Antibody Fv variants against a bacterial polymerase nucleotidyl transferase domain-containing protein

Target, a bacterial polymerase nucleotidyl transferase domain-containing protein: MKKNKILMMIKNSVKSIDPSAIVILFGSYARGDNKKESDIDLLILLNKDSVSRNDEKQIKYPLYEIEFEIGKIISPIVLTLKDWTSKHKITPFYENVTQEGIIL

Starting Fv, with heavy (HC) and light (LC) chains each numbered sequentially: VH: QVQLVQSGAEVKKPGASVKVSCKASGYSNDIFYIHWVRQAPGQGLEWMGYIDFEDGDTKYHQNFKDRVTMTRDTSISTAYMELSRLRSDDTAVYYCARNLIYSDKDFTLKYWGQGTTVTVSS VL: DIVMSQSPSSLSASVGDRVTITCKSSQSIIYSETKVNLLAWYQQKPGKSPKLLIYWAKLLGSGVPDRFSGSGSGTDFTLTISSLQPEDFATYYCQQSYDGVTFGQGTKLEIK

Structure prediction before any mutation:
């Protein structure tokens, strides 16, 4: 899990665009109950005031190239650290990520 | 529902050992750390060390290195802390705690056991 | 060990007051890869386990009221309670995890 080649490719792709980004794996891959068709669920936290459309595209588009190369669906969510704690802290999504998530 | 449940209170004599258990439940994988933190009466929190629940790797604070052993049994989701050669100033509440989110760098402690009181008296 | 020094050691305040508690680390605790400060704040009530309030210096823990906030960077950190409530009497601890774990000595908050 921690040394997975695909997860390292994902981490390196995001870090090449934003070195200060925090990449969090969650969902079935983080739990270890993933199946062949399971999505690779990612939360990407940016250390900035807001996420622009350009920020989102710069992060997600290289991940979609990896998705095509490996034949697995990558489902990235891009948020700021601020939005993560202020807008999402009371959601089931927040609870799931904090309970099962793995920072890559 | 994530929970940590610790073993019951212990009364020990100086020179003895104590082994406190911490059973984790509500987790979906073994990828987490269990930290041990103690608190003497009227005192602050003192970190003792951690065990990586997945691979059993440990790190102990220098003050406990020669007397503490941390282990785990993944088949029953339980971590253990054993402190040997007890003295009266080891009287404290001993907590187990788990990280918020797994990281090799961040040890934010979200989930805490209820504490185990260990009393060392002659 | 990285020493975490809290100030004040104790204080009394009235319901509705704004309260600040400071914590100073003996060295910078910014993790260079992510630029986050590896600092957490905990609340502990008598006879109870600590409760996480703030992590990464500024991020609010789940279920923690909005009146709690964290600020600071590098070596100097502050926990703020914007409008003190009766249930906020407790001891507060800061904690670093940049190199091992150390806690501040605690700040006892009494409500008057």

All structures and binding outcomes here are computed predictions rather than measurements.

Q: HC Ser28, in CDR-H1, rests against target Arg31. What does HC S28T do?

A: Predicted affinity is lower, so the starting design remains the template for further replacements. Threonine adds only a methyl group, and without a reliable pose the reason for its cost is unclear.

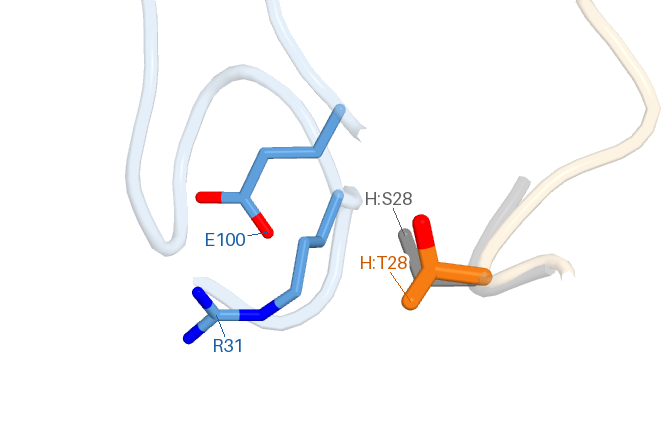
HC S28T near target Arg31 and Glu100, with the old side chain gray, the new one orange and target residues blue. Throughout, dashed lines are the polar contacts of just the one model drawn; a bond that most other predictions lack is treated as absent in the text.

Q: HC Ile101, in CDR-H3, meets target Ile24, Gly101 and Ile103, while LC Thr34 touches target Ile22. How does HC I101D + LC T34M fare?

A: Predicted binding is greatly reduced, and no dependable pose emerges. Pressing a charged aspartate against nonpolar side chains is probably costly, though the longer methionine may share the blame.

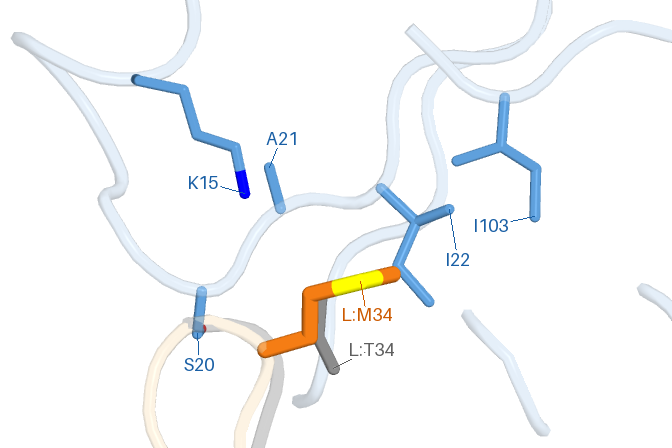
LC T34M, overlaid on the template's pose, near target Lys15, Ser20, Ile22 and Ile103.

Q: HC Asp106 has no lasting contact with the target, whereas HC Ser28 touches target Arg31. What comes of HC S28T + HC D106S?

A: The pair is computed to be strongly unfavorable, and its placement is uncertain. The drop is larger than with HC S28T alone, suggesting that the aspartate matters indirectly, perhaps by shaping CDR-H3.

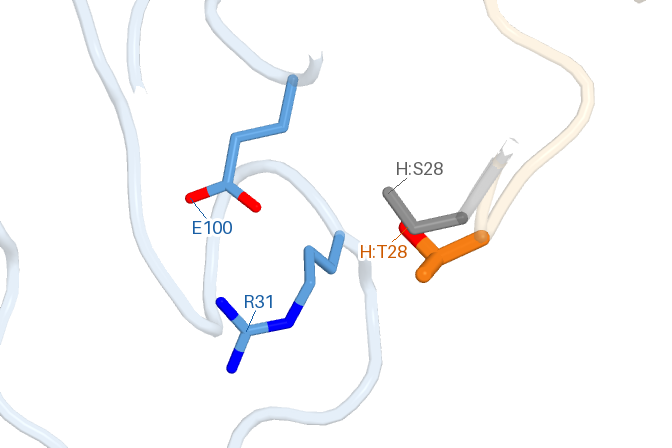
HC S28T, set on the template's pose, beside target Arg31 and Glu100.

Q: HC Lys105, also in CDR-H3, has no regular partner on the target. What follows from HC K105F?

A: Predicted binding is improved, and this design becomes the template. The phenylalanine lies against target Ile103. An aromatic ring probably covers that hydrophobic side chain better than a flexible, charged lysine can.

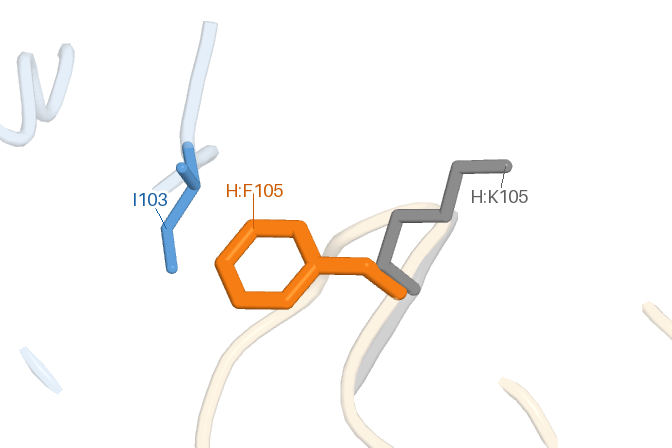
HC K105F beside target Ile103.

Q: HC Leu100 touches target Thr98. HC Tyr102 lies against target Lys2 and hydrogen-bonds, backbone to backbone, with target Ile103. What about HC L100A + HC Y102Q?

A: Predicted affinity is much lower, with no trustworthy pose. Both replacements remove nonpolar bulk, which may loosen the loop's fit, but their effects cannot be separated.

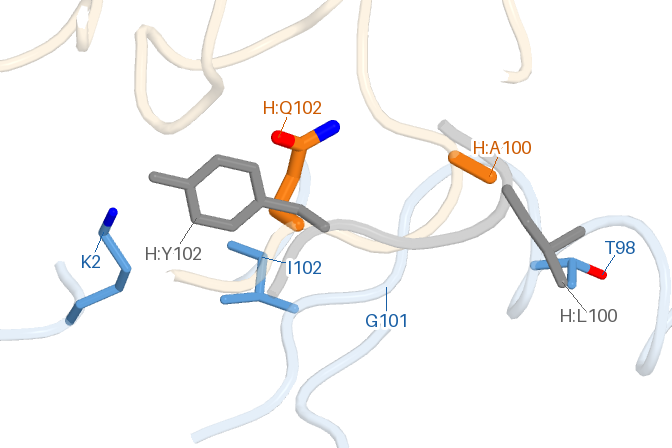
HC L100A + HC Y102Q with target Lys2, Thr98, Gly101 and Ile102.

Q: LC Lys58, in CDR-L2, makes no consistent target contact, and HC Ser28 still meets target Arg31. How does HC S28T + LC K58F compare?

A: The combination is computed to be favorable, and both replacements enter the template. HC Thr28 stays against target Arg31, while LC Phe58 and its neighbor LC Leu59 both gain contact with target Leu81. Since HC S28T alone was unfavorable on the earlier template, this added hydrophobic packing is the likelier cause, although LC K58F is not tested alone.

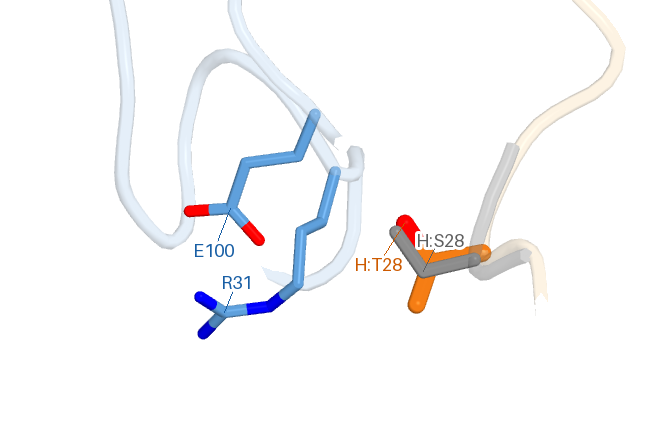
HC S28T with target Arg31 and Glu100.

Q: HC Tyr111 only grazes target Thr98 and Gln99, while LC Trp56 sits against target Ile22, Leu81 and Ile103. What happens with HC Y111S + LC W56Y?

A: Predicted binding is sharply reduced, and the complex cannot be modelled reliably. Tyrosine may be too small to span the hydrophobic patch that tryptophan covers. Losing the ring at HC 111 could also contribute.

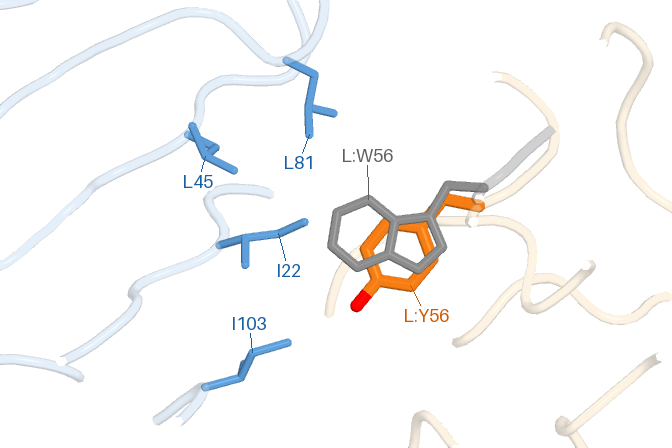
LC W56Y among target Ile22, Leu45, Leu81 and Ile103.

Q: HC Ser103 touches target Ile103. LC Ser62 rests on target Tyr94 and hydrogen-bonds to target Glu95. Where does HC S103V + LC S62H lead?

A: To a far lower predicted affinity, with no settled pose. Either site may have room only for a small side chain, and histidine may be unable to reproduce the serine's hydrogen bond.

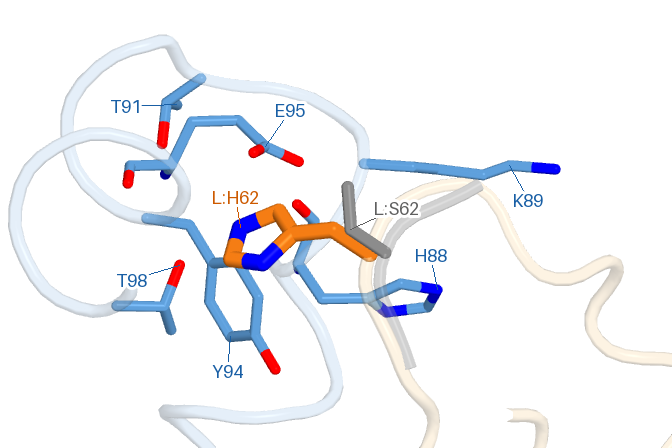
LC S62H, overlaid on the template's pose, near target Lys89, Tyr94 and Glu95.

Q: LC Leu59 contacts target Leu81 and Thr85. What is the effect of LC L59H?

A: This single replacement is computed to be highly unfavorable. The new contacts are uncertain, but a flat, polar imidazole is plausibly a poor substitute for leucine on this helical surface.

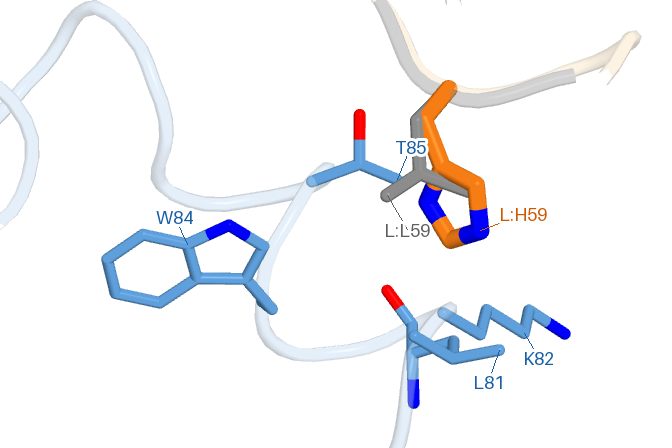
LC L59H, placed on the template's pose, with target Leu81, Lys82, Trp84 and Thr85.

Q: HC Leu100 meets target Thr98, and HC Ser103 meets target Ile103. How does HC L100I + HC S103R do?

A: Predicted binding is greatly reduced, leaving no convincing pose. Arginine brings length and charge to a hydrophobic neighbor, a likely mismatch, though isoleucine's branching near the backbone could also disturb the loop.

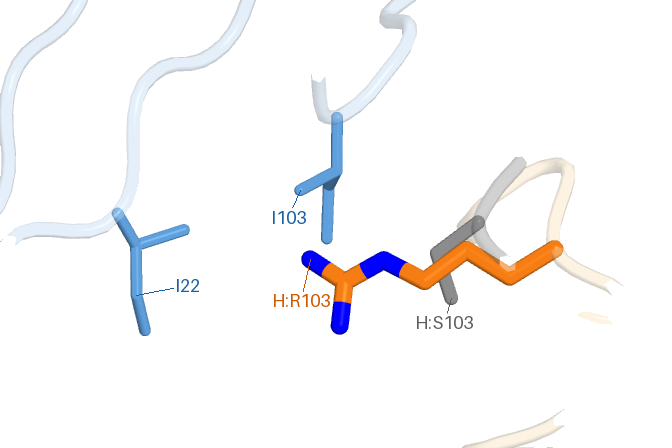
HC S103R, set on the template's pose, near target Ile22 and Ile103.

Q: LC Phe58 lies against target Leu81, and the backbone of LC Leu60 hydrogen-bonds to target Tyr94. What does LC F58Y + LC L60Q bring?

A: Predicted affinity is lower. LC Gln60 forms a hydrogen bond with target Lys89, but LC Tyr58 only brushes target Leu81. The new polar contact apparently fails to make up for the looser hydrophobic packing.

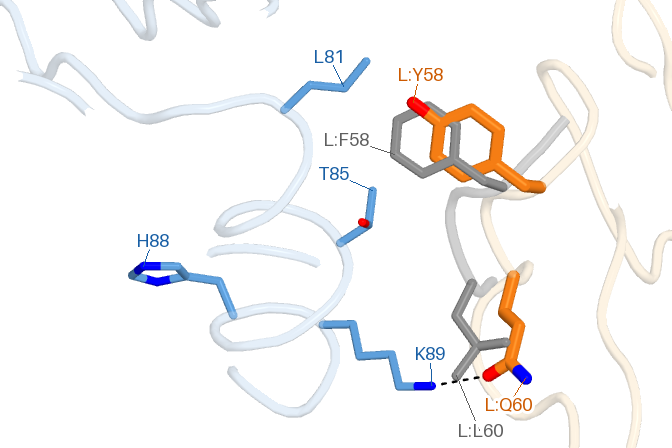
LC F58Y + LC L60Q with target Leu81, Thr85, His88 and Lys89.

Q: HC Thr28 touches target Arg31, and LC Lys35 skims target Ser20 and Asn47. What results from HC T28H + LC K35S?

A: Predicted binding is essentially unchanged, so the template stays. HC His28 contacts target Arg31, Asn96 and Glu100 and hydrogen-bonds to target Gln99 and Glu100, while LC Ser35 just reaches target Ser20. Elsewhere, LC Glu33 trades its salt bridge with target Lys15 for a backbone hydrogen bond, HC Tyr102 leaves target Lys2, and LC Ser62 leaves target Tyr94. The gains and losses may cancel.

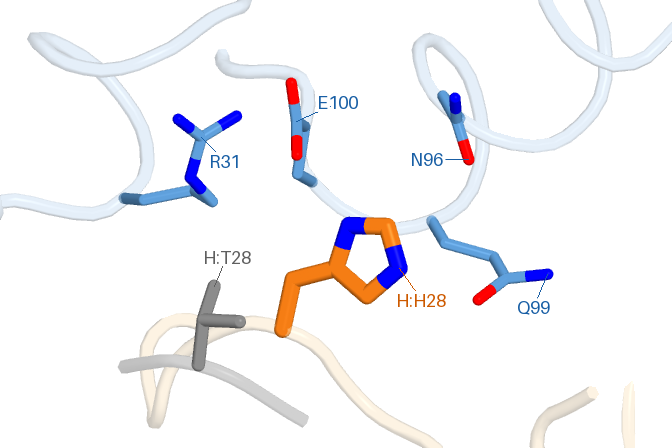
HC T28H among target Arg31, Asn96, Gln99 and Glu100.

Q: HC Asn29 hydrogen-bonds to the backbone of target Ala30, and HC Ser103 sits against target Ile103. What about HC N29F + HC S103I?

A: The design is computed to be very unfavorable, and its pose is unresolved. Phenylalanine cannot supply asparagine's side-chain hydrogen bond, and isoleucine may crowd the serine's site. Either could explain the loss.

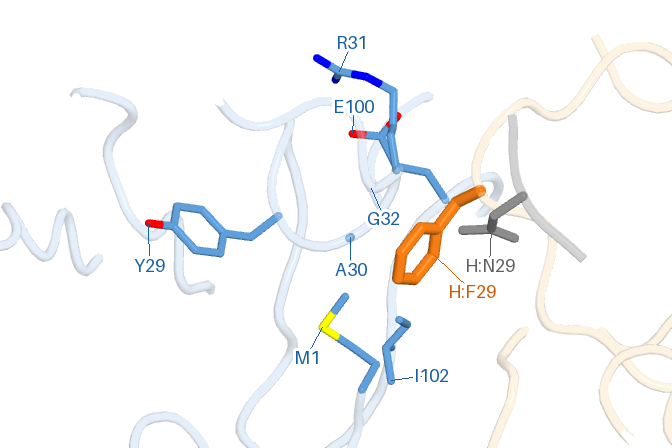
HC N29F, overlaid on the template's pose, near target Ala30, Arg31 and Ile102.

Q: LC Tyr55, a framework residue, hydrogen-bonds to target Tyr94. How does LC Y55K fare?

A: Predicted affinity is far lower, with no reliable structure to inspect. Lysine can donate hydrogen bonds, but this site probably favors a neutral hydroxyl held in place by a rigid ring.

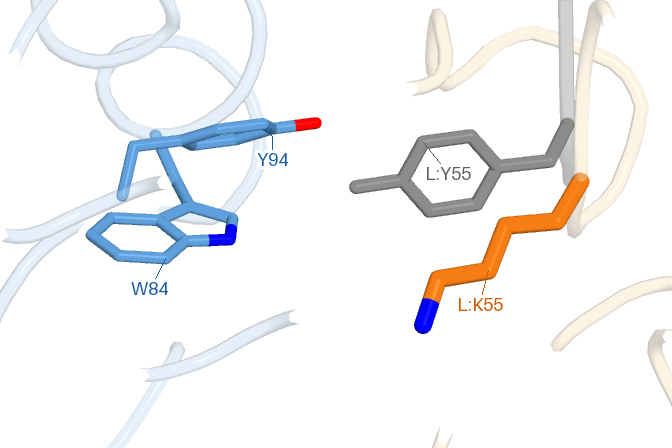
LC Y55K beside target Trp84 and Tyr94.

Q: HC Arg98 hydrogen-bonds to the backbone of target Gln99. HC Tyr102 touches target Lys2 and Ile102 and pairs its backbone with that of target Ile103. What does HC R98D + HC Y102F do?

A: Predicted binding is severely reduced, and the geometry is uncertain. A short, negative aspartate cannot donate arginine's hydrogen bond, making it the likelier cause, though loss of the tyrosine hydroxyl may count too.

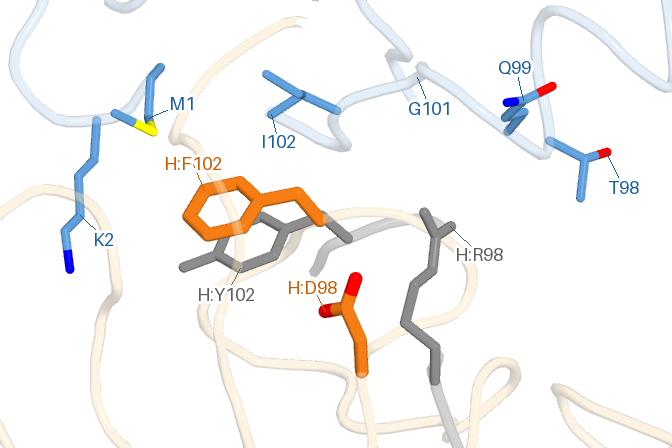
HC R98D + HC Y102F with target Lys2, Thr98, Gln99 and Ile102.

Q: HC Leu100 rests on target Thr98, and LC Lys35 lightly touches target Ser20 and Asn47. How does HC L100H + LC K35N compare?

A: Predicted affinity is higher, and both replacements join the template. HC His100 keeps the contact with target Thr98, and LC Asn35 settles against target Ser20. HC Arg98 gains a hydrogen bond to the backbone of target Thr98, and HC Ile101 reaches target Val97, so CDR-H3 may be seated more closely. LC Glu33 exchanges its salt bridge to target Lys15 for a backbone hydrogen bond.

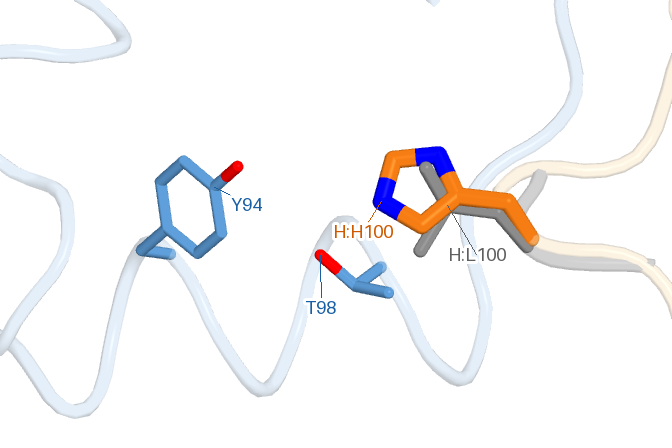
HC L100H near target Tyr94 and Thr98.

Q: HC His100 now lies against target Thr98. What happens with HC H100L, leaving LC Asn35 in place?

A: The reversal is computed to be unfavorable, so histidine stays. Leucine still touches target Thr98, but HC Arg98 loses its bond to that residue's backbone, and HC Ile101 loses target Val97. Histidine therefore contributes in its own right, probably by positioning its neighbors.

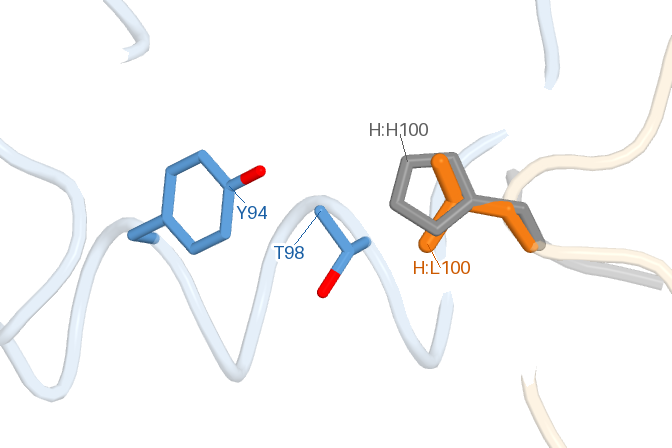
HC H100L near target Tyr94 and Thr98.

The best design of the series carries HC S28T + HC L100H + HC K105F + LC K35N + LC K58F. Its predicted affinity is much higher than that of the starting design, and its interface is modelled with moderate confidence.

Its sequence: VH: QVQLVQSGAEVKKPGASVKVSCKASGYTNDIFYIHWVRQAPGQGLEWMGYIDFEDGDTKYHQNFKDRVTMTRDTSISTAYMELSRLRSDDTAVYYCARNHIYSDFDFTLKYWGQGTTVTVSS VL: DIVMSQSPSSLSASVGDRVTITCKSSQSIIYSETNVNLLAWYQQKPGKSPKLLIYWAFLLGSGVPDRFSGSGSGTDFTLTISSLQPEDFATYYCQQSYDGVTFGQGTKLEIK

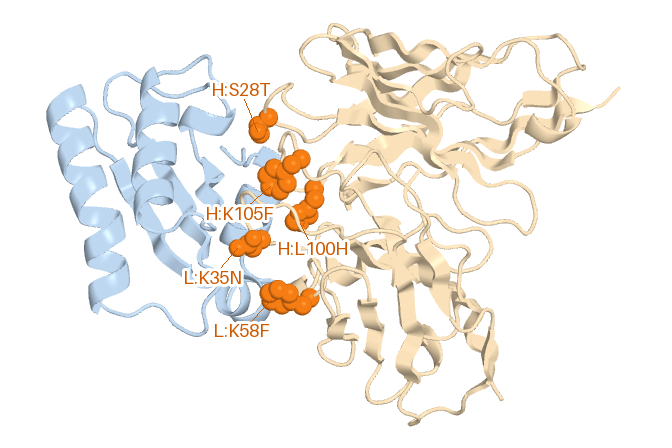
The whole final complex, with the target pale blue, the binder pale orange and side chains that differ from the start as orange spheres.

What does this target want from a binder? The predictions favor hydrophobic cover over target Ile22, Ile24, Leu81 and Ile103, supplied by aliphatic HC Ile101 and LC Leu59 and aromatic HC Phe105, LC Trp56 and LC Phe58. They also favor histidine at HC 100 beside target Thr98, and designs that retain the hydrogen bonds from HC Asn29 and HC Arg98 to the target backbone, from LC Tyr55 to target Trp84 and Tyr94, and from LC Ser62 to target Glu95. Single replacements support the choices at HC 100, HC 105, LC 55 and LC 59, while the rest are inferred from pairs.

The predictions argue against putting charged or polar side chains into the hydrophobic contacts, or lysine in place of LC Tyr55. Keeping HC Ser103 small and retaining HC Asp106 and HC Tyr102 also looks prudent, although each is changed only alongside another residue. Extra hydrogen bonds at HC 28 or LC 60 bring no predicted gain in designs that give up contacts elsewhere.